Q: Which surface of the flagellar protein FliL, from Aeromonadales, does this minibinder cover?

Target: MFRLLAFCLLLAASGPLSAQEEAAEPAGPIYYTMTPDIITNYQHSGQNLGYVRVAVDLMLERPEQLPLVENNMPLLRDALNDLLAEKNRQEIRSLPARTALADEGRQRLNDLLLQEAGQTPIRRLLFTKFLYQ

Starting binder: MSEVEEIAERVKELRARLREASEEDGDPEDSYFIYRMLLVFAKELIEEVRELMESGEVSEEEREMAEEMYELLEIMKEEIEARLEELEAEIARR

The predicted pose of the binder on its target:
């Protein structure tokens, strides 16, 4: 005869994994990572050449503003997607151009959050990964 | 501009900005942001230079330039990483 009760015991023994889950920690001193990476198509001379993968860290003016950013994350990600799509690879390769792109991203996100909630919470925006494929 | 020359210009940009950052006496969180940005740029250049050194499409002179740039970039990357560790500790102590 068959016995299938062993499956229930195995599930019960695995239950404490959630107790070891670490809360999201700031990346370094008070930076929050936008997850997952932003992946968008890029073009060169009007041709679709592939993907760019971008990782973004945000520094907020005050840590208590994080819920405002999280509640609007899809809007913010879409804005960064649009910004990246406006540039070709050649326009963002130099260090000054990369710095200007990050500040433009910061300004666009704050403009959206000003419109949505009357706040400009993003003090710094940093690209931590910028990979063309 | 050739690919080697374009990379060399960006290496010079990195070196100049790293020198400027090392001479600044400012808020450690502002410095931390700057050094994180420099690290990302250094890592990108290291990969581009590594690809040049492994390519069969560059002259021997261009390969030698790439090797020199690679050595400089690794030194700068180590400097940046050391500064970031110091800044992280400083910020954590406040």
């Amino acid at each position: 005869m068959f016995r299938l009760l062993a499956f229930c015991l195995l599930l019960a023994a695995s239950g404490p994994l959630s107790a070891q889950e670490e809360a999201a920690e700031p990346a370094g001193p008070i930076y929050y990572t936008m997850t997952p990476d932003i992946i968008t198509n890029y073009q060169h001379s009007g041709q679709n050449l592939g993907y760019v993968r971008v990782a973004v860290d945000l520094m907020l003016e005050r840590p208590e503003q994080l819920p405002l950013v999280e509640n609007n994350m899809p809007l913010l990600r879409d804005a960064l997607n649009d910004l990246l799509a406006e540039k070709n690879r050649q326009e963002i390769r130099s260090l000054p151009a990369r710095t200007a792109l990050a500040d433009e991203g910061r300004q666009r996100l704050n403009d959206l959050l000003l419109q949505e909630a009357g706040q400009t919470p993003i003090r710094r925006l940093l690209f931590t990964k910028f990979l063309y494929q | 501009m050739s690919e080697v020359e374009e990379i060399a210009e960006r290496v010079k940009e990195l070196r100049a900005r790293l020198r400027e950052a090392s001479e600044e006496d400012g808020d450690p969180e502002d410095s931390y942001f700057i050094y994180r940005m420099l690290l990302v740029f250094a890592k990108e250049l290291i990969e581009e230079v590594r690809e040049l050194m492994e390519s069969g499409e560059v002259s021997e002179e261009e390969r030698e330039m790439a090797e020199e740039m690679y050595e400089l970039l690794e030194i700068m990357k180590e400097e940046i990483e050391a500064r970031l560790e110091e800044l992280e500790a400083e910020i954590a102590r406040r």

A: It covers strands bearing the target's Y31, D57 and R123 to T128, and a neighbouring patch around R93 and L95, mainly using its second helix. All structures and binding outcomes here are computed, not measured. Each candidate is compared with its parent, the best design so far.

Q: Is binding diminished in the candidate with E29H and M37L?

A: No, it is predicted to be enhanced, and this becomes the parent. In helix 2, E29 only grazes the target, whereas H29 rests against target P29 and M59 and hydrogen-bonds to Y31. L37 keeps methionine's contacts with target L95 and L126 but loses T99. The histidine may explain the gain, though neither edit is tested alone.

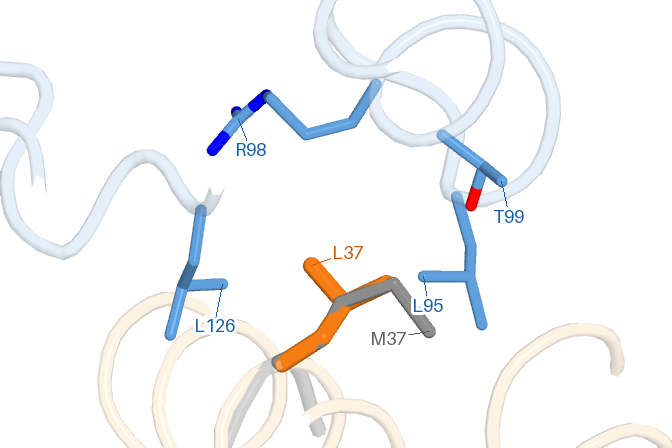
M37L near target L95, T99 and L126, with the old side chain gray, the new orange and target residues blue. These views use one predicted model apiece and draw its polar contacts as dashes; some don't hold up in repeat predictions, and the text doesn't count them.

Q: Briefly: F33Q with E48W, and binding?

A: Greatly impaired, by prediction. The parent's F33 nestles among target Y31, D57, L58, M59, R124 and L126, while E48 pairs with target R93. No reliable pose emerges, but polar glutamine plausibly fills the ring's place poorly.

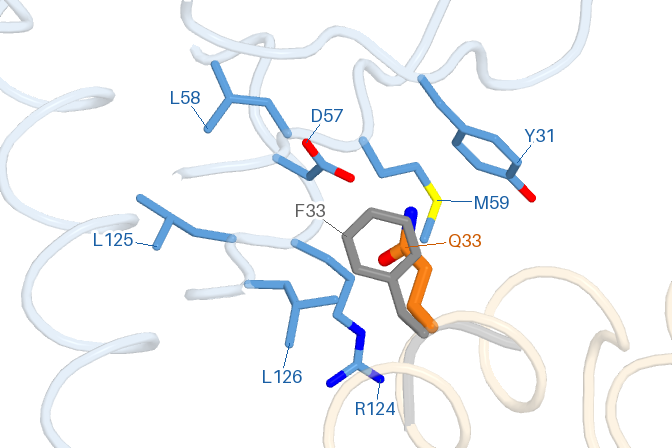
F33Q laid onto the parent's pose, near target Y31, M59 and L126.

Q: Claim: the D30V, Y32W, E44K candidate binds better than the parent. Agree or disagree?

A: Disagree; predicted binding is far worse, with no dependable pose. In the parent, D30 forms salt bridges with target R123 and R124, E44 pairs with target R98, and Y32 touches target Y31. Removing one acid and reversing another probably suits these arginines badly.

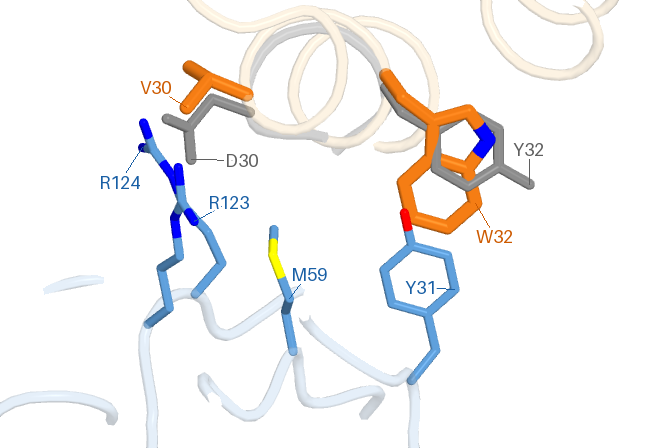
D30V and Y32W laid onto the parent's pose, near target Y31, R123 and R124.

Q: Do R17K, F33P and E48N diminish binding?

A: Yes, severely in the model. K17 still touches target L95, but N48 loses the salt bridge to target R93, and P33 retains only target R124 and L126 from the ring's contacts. Proline may also distort helix 2.

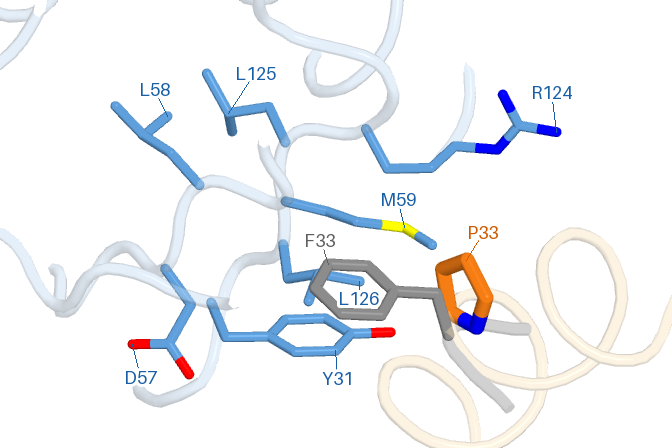
F33P near target Y31, R124 and L126.

Q: Briefly, what do F33Y, L38K and F41P do to binding?

A: They sharply impair predicted binding and leave the pose uncertain. The parent's F41 lies against target R93, S94 and L95, and L38 skims that leucine. A helical proline, a charge near the leucine or an added hydroxyl at binder position 33 could each be responsible.

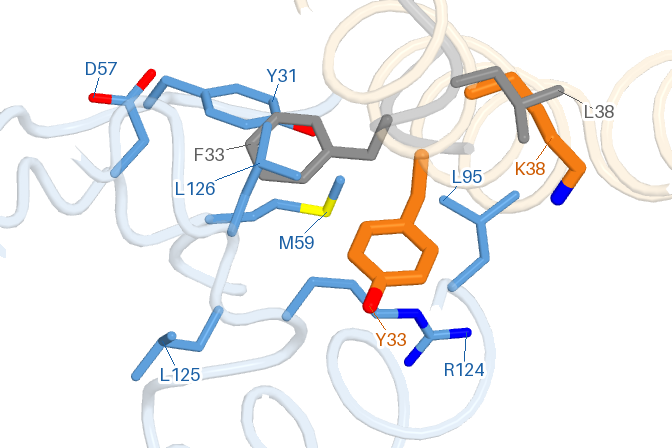
F33Y and L38K with target Y31, L95 and L126.

Q: Claim: L14R with F41Y makes a better binder. Agree?

A: Disagree; it is expected to bind far worse, and cannot be placed with confidence. The parent's L14 brushes target L95 and F41 presses against it, so more polar groups around that hydrophobic side chain may be unwelcome.

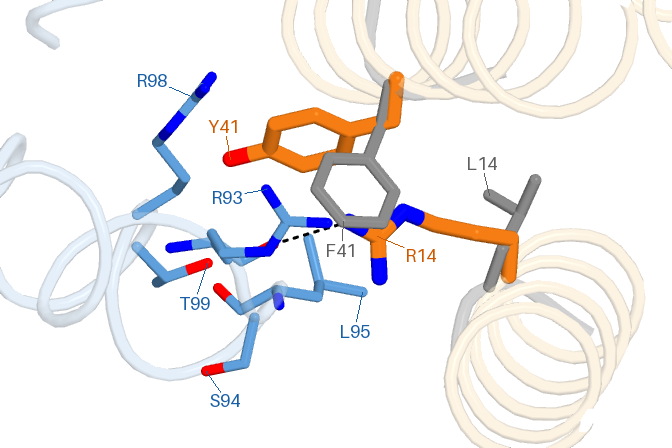
F41Y and L14R near target S94, L95 and R98.

Q: Is binding diminished with E6D, R17N and D27N?

A: Yes, the predicted drop is large. D6 still pairs with target R93 and N17 still touches target L95, but neutral N27, in a loop, gives up the salt bridge to target R123. The binder's F33 also loses target D57 and L58. Either loss could contribute.

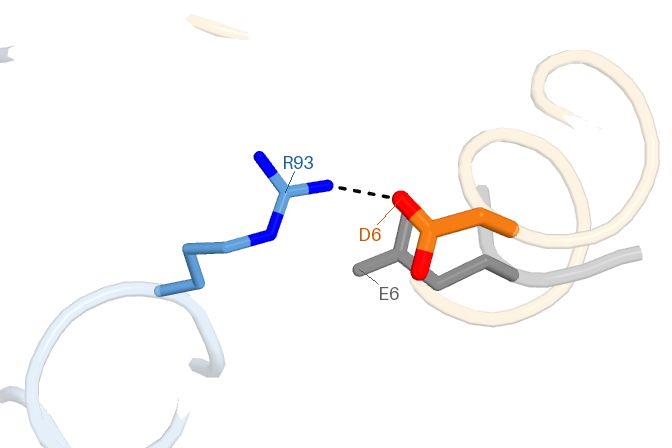
E6D beside target R93.

Q: In short: D27S, F33L and R94K, and binding?

A: Heavily impaired, as computed. S27 drops the salt bridge to target R123, and the smaller L33 no longer reaches target D57, L58 or L126. The binder's terminal R94 has only a glancing contact to lose, so it probably matters less.

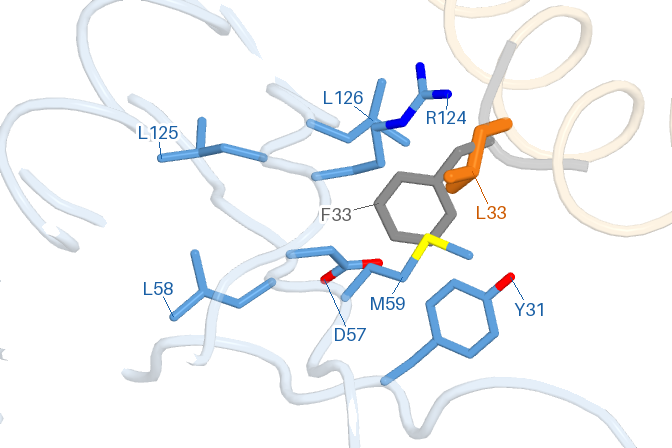
F33L near target D57, L58, M59 and L126.

Q: Claim: the Y32V, L37V, E48W candidate beats the parent. Agree or disagree?

A: Disagree; modelled binding is worse. The valines appear too short: V32 hardly reaches target Y31, and V37 keeps target L126 but loses L95. W48 leans on target R93 in place of a salt bridge.

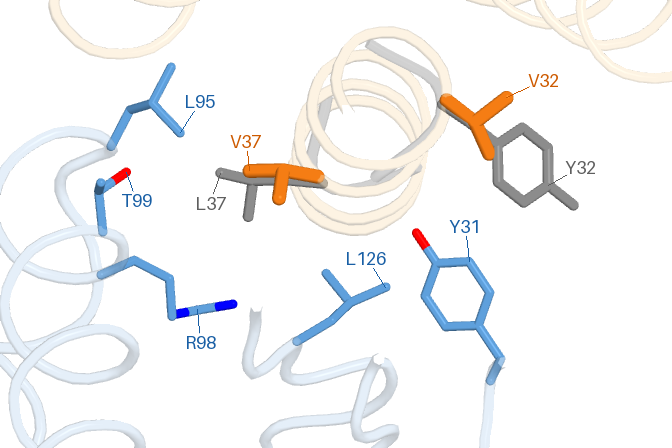
L37V and Y32V with target Y31, L95 and L126.

Q: Do R10N, L37T and F41N weaken binding?

A: Yes, greatly, in the prediction. N10 gains hydrogen bonds to the backbone of target R93 and L95, but T37 loses target L95, and N41 keeps only that leucine of the ring's partners. Making two hydrophobic positions polar likely outweighs the new bonds.

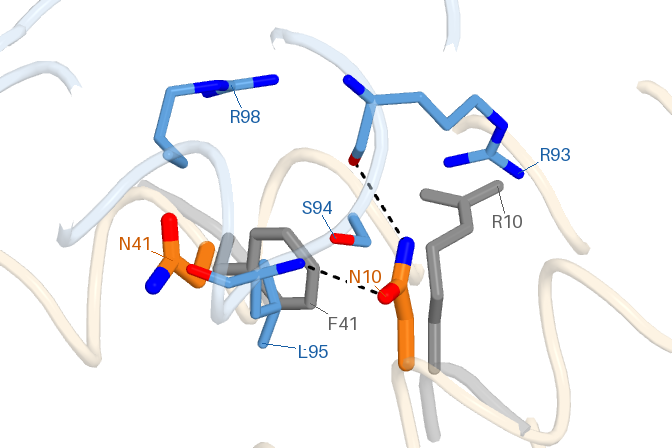
R10N and F41N near target R93, S94 and L95.

Q: Briefly: F33W with E67R, and binding?

A: Predicted binding improves, and both edits carry forward. The larger W33 keeps all of phenylalanine's partners and adds target L125, while the binder's H29 now also nestles against target Y31. Position 67, in helix 3, makes no lasting contact before or after, so tryptophan is the likelier cause, though it is not isolated.

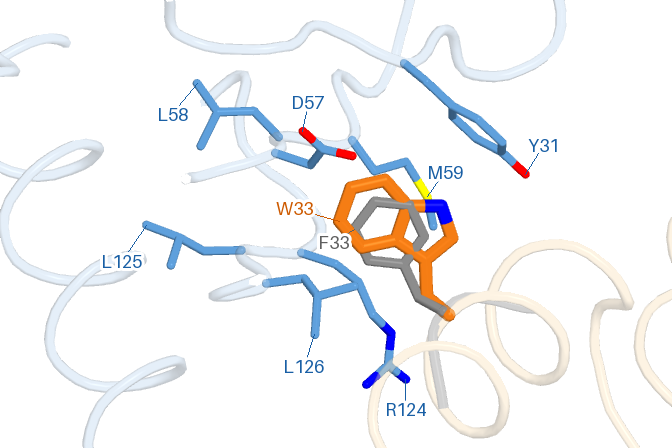
F33W among target Y31, M59, L125 and L126.

Q: Claim: H29L, I34Q and V40S improve on this parent. Agree?

A: Disagree; computed binding is far worse. L29 keeps target M59 but loses P29 and Y31, including a hydrogen bond that leucine's side chain cannot make. Q34 loses a faint contact with target R124. S40 stays on target T128 and bonds to the backbone of F127, apparently without compensating.

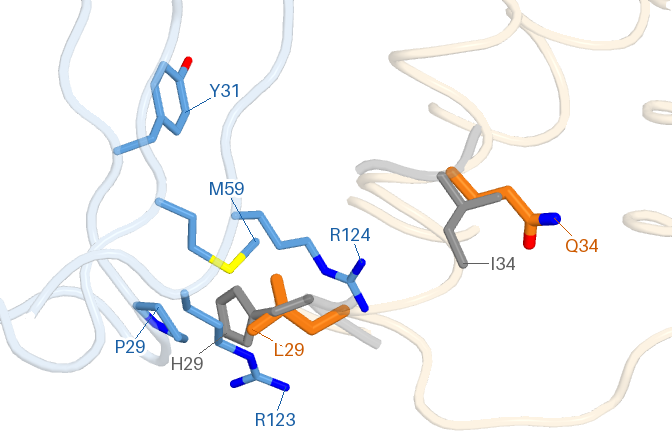
H29L and I34Q near target P29, Y31, M59 and R124.

Q: Is binding diminished with R10N, E13F and I34D?

A: No, it is enhanced in the model, making this the parent. In helix 1, N10 removes a positive charge beside target R93 and hydrogen-bonds to the backbone of target L95. F13 gives up glutamate's bond to that backbone but covers target L95 and P96. D34 turns a marginal contact with target R124 into a salt bridge. Each could help, and their shares are unknown.

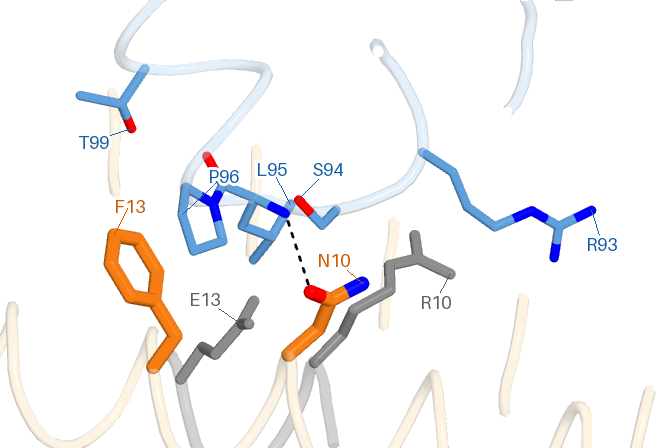
R10N and E13F near target R93, L95 and P96.

Q: Briefly, how do Y32L, W33I and F41M affect binding?

A: They are predicted to impair it badly. L32 lets go of target Y31, I33 retains only target L126, and M41 keeps target L95 but loses R98. The binder's H29 also loses its hydrogen bond. Hydrophobic character alone seems a poor substitute for these broad rings.

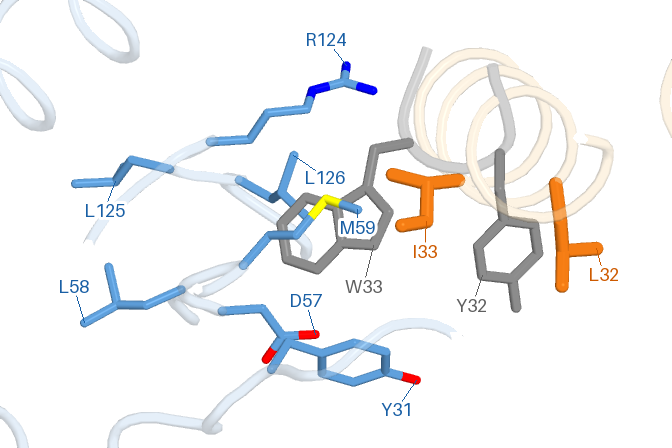
W33I and Y32L near target Y31, M59 and L126.

Q: Claim: D27T with R36L binds better than the parent. Agree or disagree?

A: Disagree; it is expected to bind worse. T27 loses the salt bridge to target R123, and L36 loses the one to target D57 while still touching L126. The missing charge pairs are the likely cost.

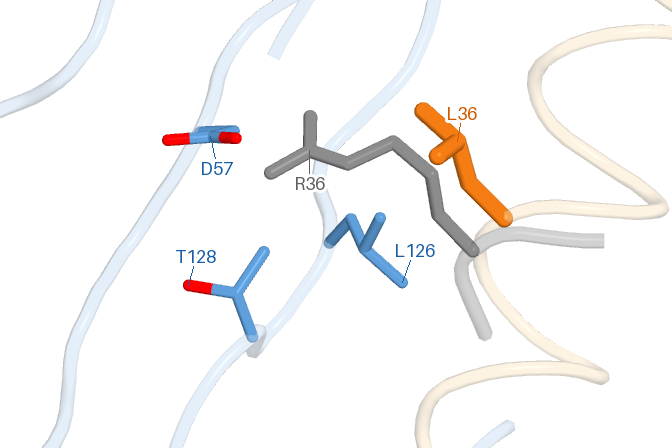
R36L near target D57, L126 and T128.

Q: Is binding diminished by D30Y and W33F?

A: Yes, predicted binding falls. Y30 lies against target M59, R123 and R124 but cannot form aspartate's salt bridges. F33 loses target D57 and L58 while gaining L125. The binder's D27 salt bridge and H29 hydrogen bond also disappear, so the cost may be spread over several positions.

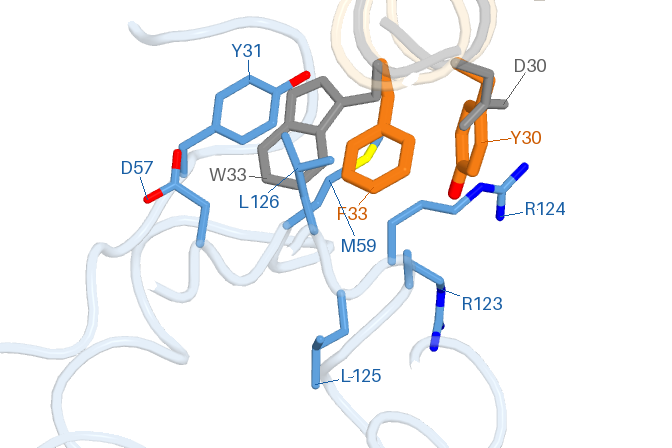
W33F and D30Y near target D57, M59, R123 and R124.

Q: Briefly: N10V with R36M, and binding?

A: Strongly impaired in the model, and the pose shifts. V10 loses asparagine's contacts with target S94 and L95, including the backbone hydrogen bond. M36 forfeits the salt bridge to target D57 and scarcely reaches L126. Losing a polar anchor on each helix may let the binder slide.

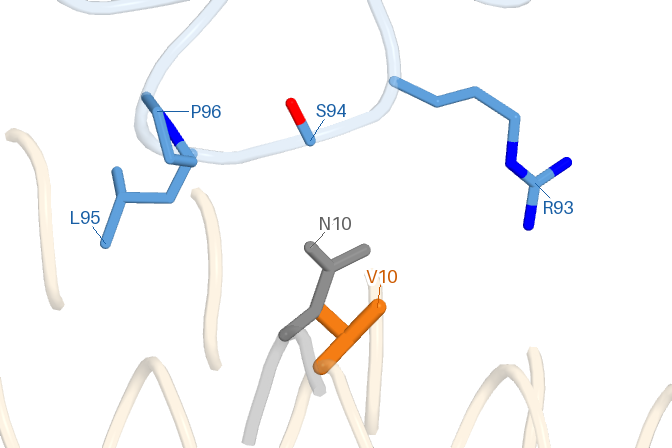
N10V near target S94, L95 and P96.

Q: Which design is best overall?

A: The one carrying R10N, E13F, E29H, F33W, I34D, M37L and E67R. It is predicted to bind far better than the starting design, with a confidently modelled interface.

Final binder: MSEVEEIAENVKFLRARLREASEEDGDPHDSYWDYRLLLVFAKELIEEVRELMESGEVSEEEREMAREMYELLEIMKEEIEARLEELEAEIARR

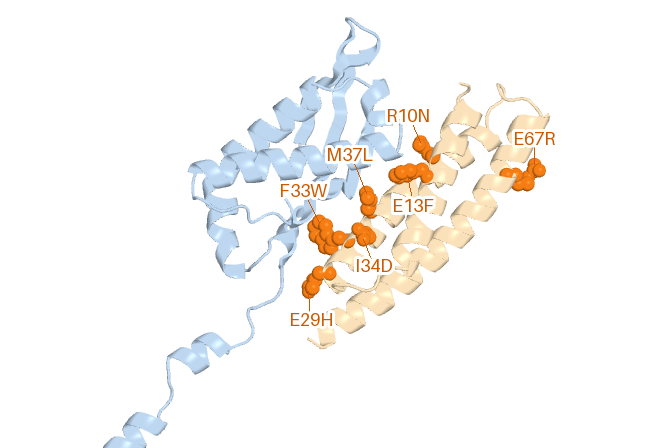
The final complex, with the target pale blue, the binder pale orange and side chains that differ from the start as orange spheres.

Q: What does this target want from a binder?

A: Along the strands, the predictions favor a large aromatic at binder position 33, with tryptophan in the best design, and H29 and Y32 against target Y31. They favor acids at binder positions 27, 30 and 34 facing target R123 and R124, and arginine at 36 facing target D57.

Around target L95, they favor phenylalanines at binder positions 13 and 41 and a backbone-bonding asparagine at 10. The binder's E6 and E44 pair with target R93 and R98, and its L37 covers target L126.

Because the edits come in groups, these preferences are inferences. The predictions generally disfavor stripping the charges that face the strands, trading interface rings for smaller side chains, making binder positions 37 and 41 polar, and putting proline in helix 2.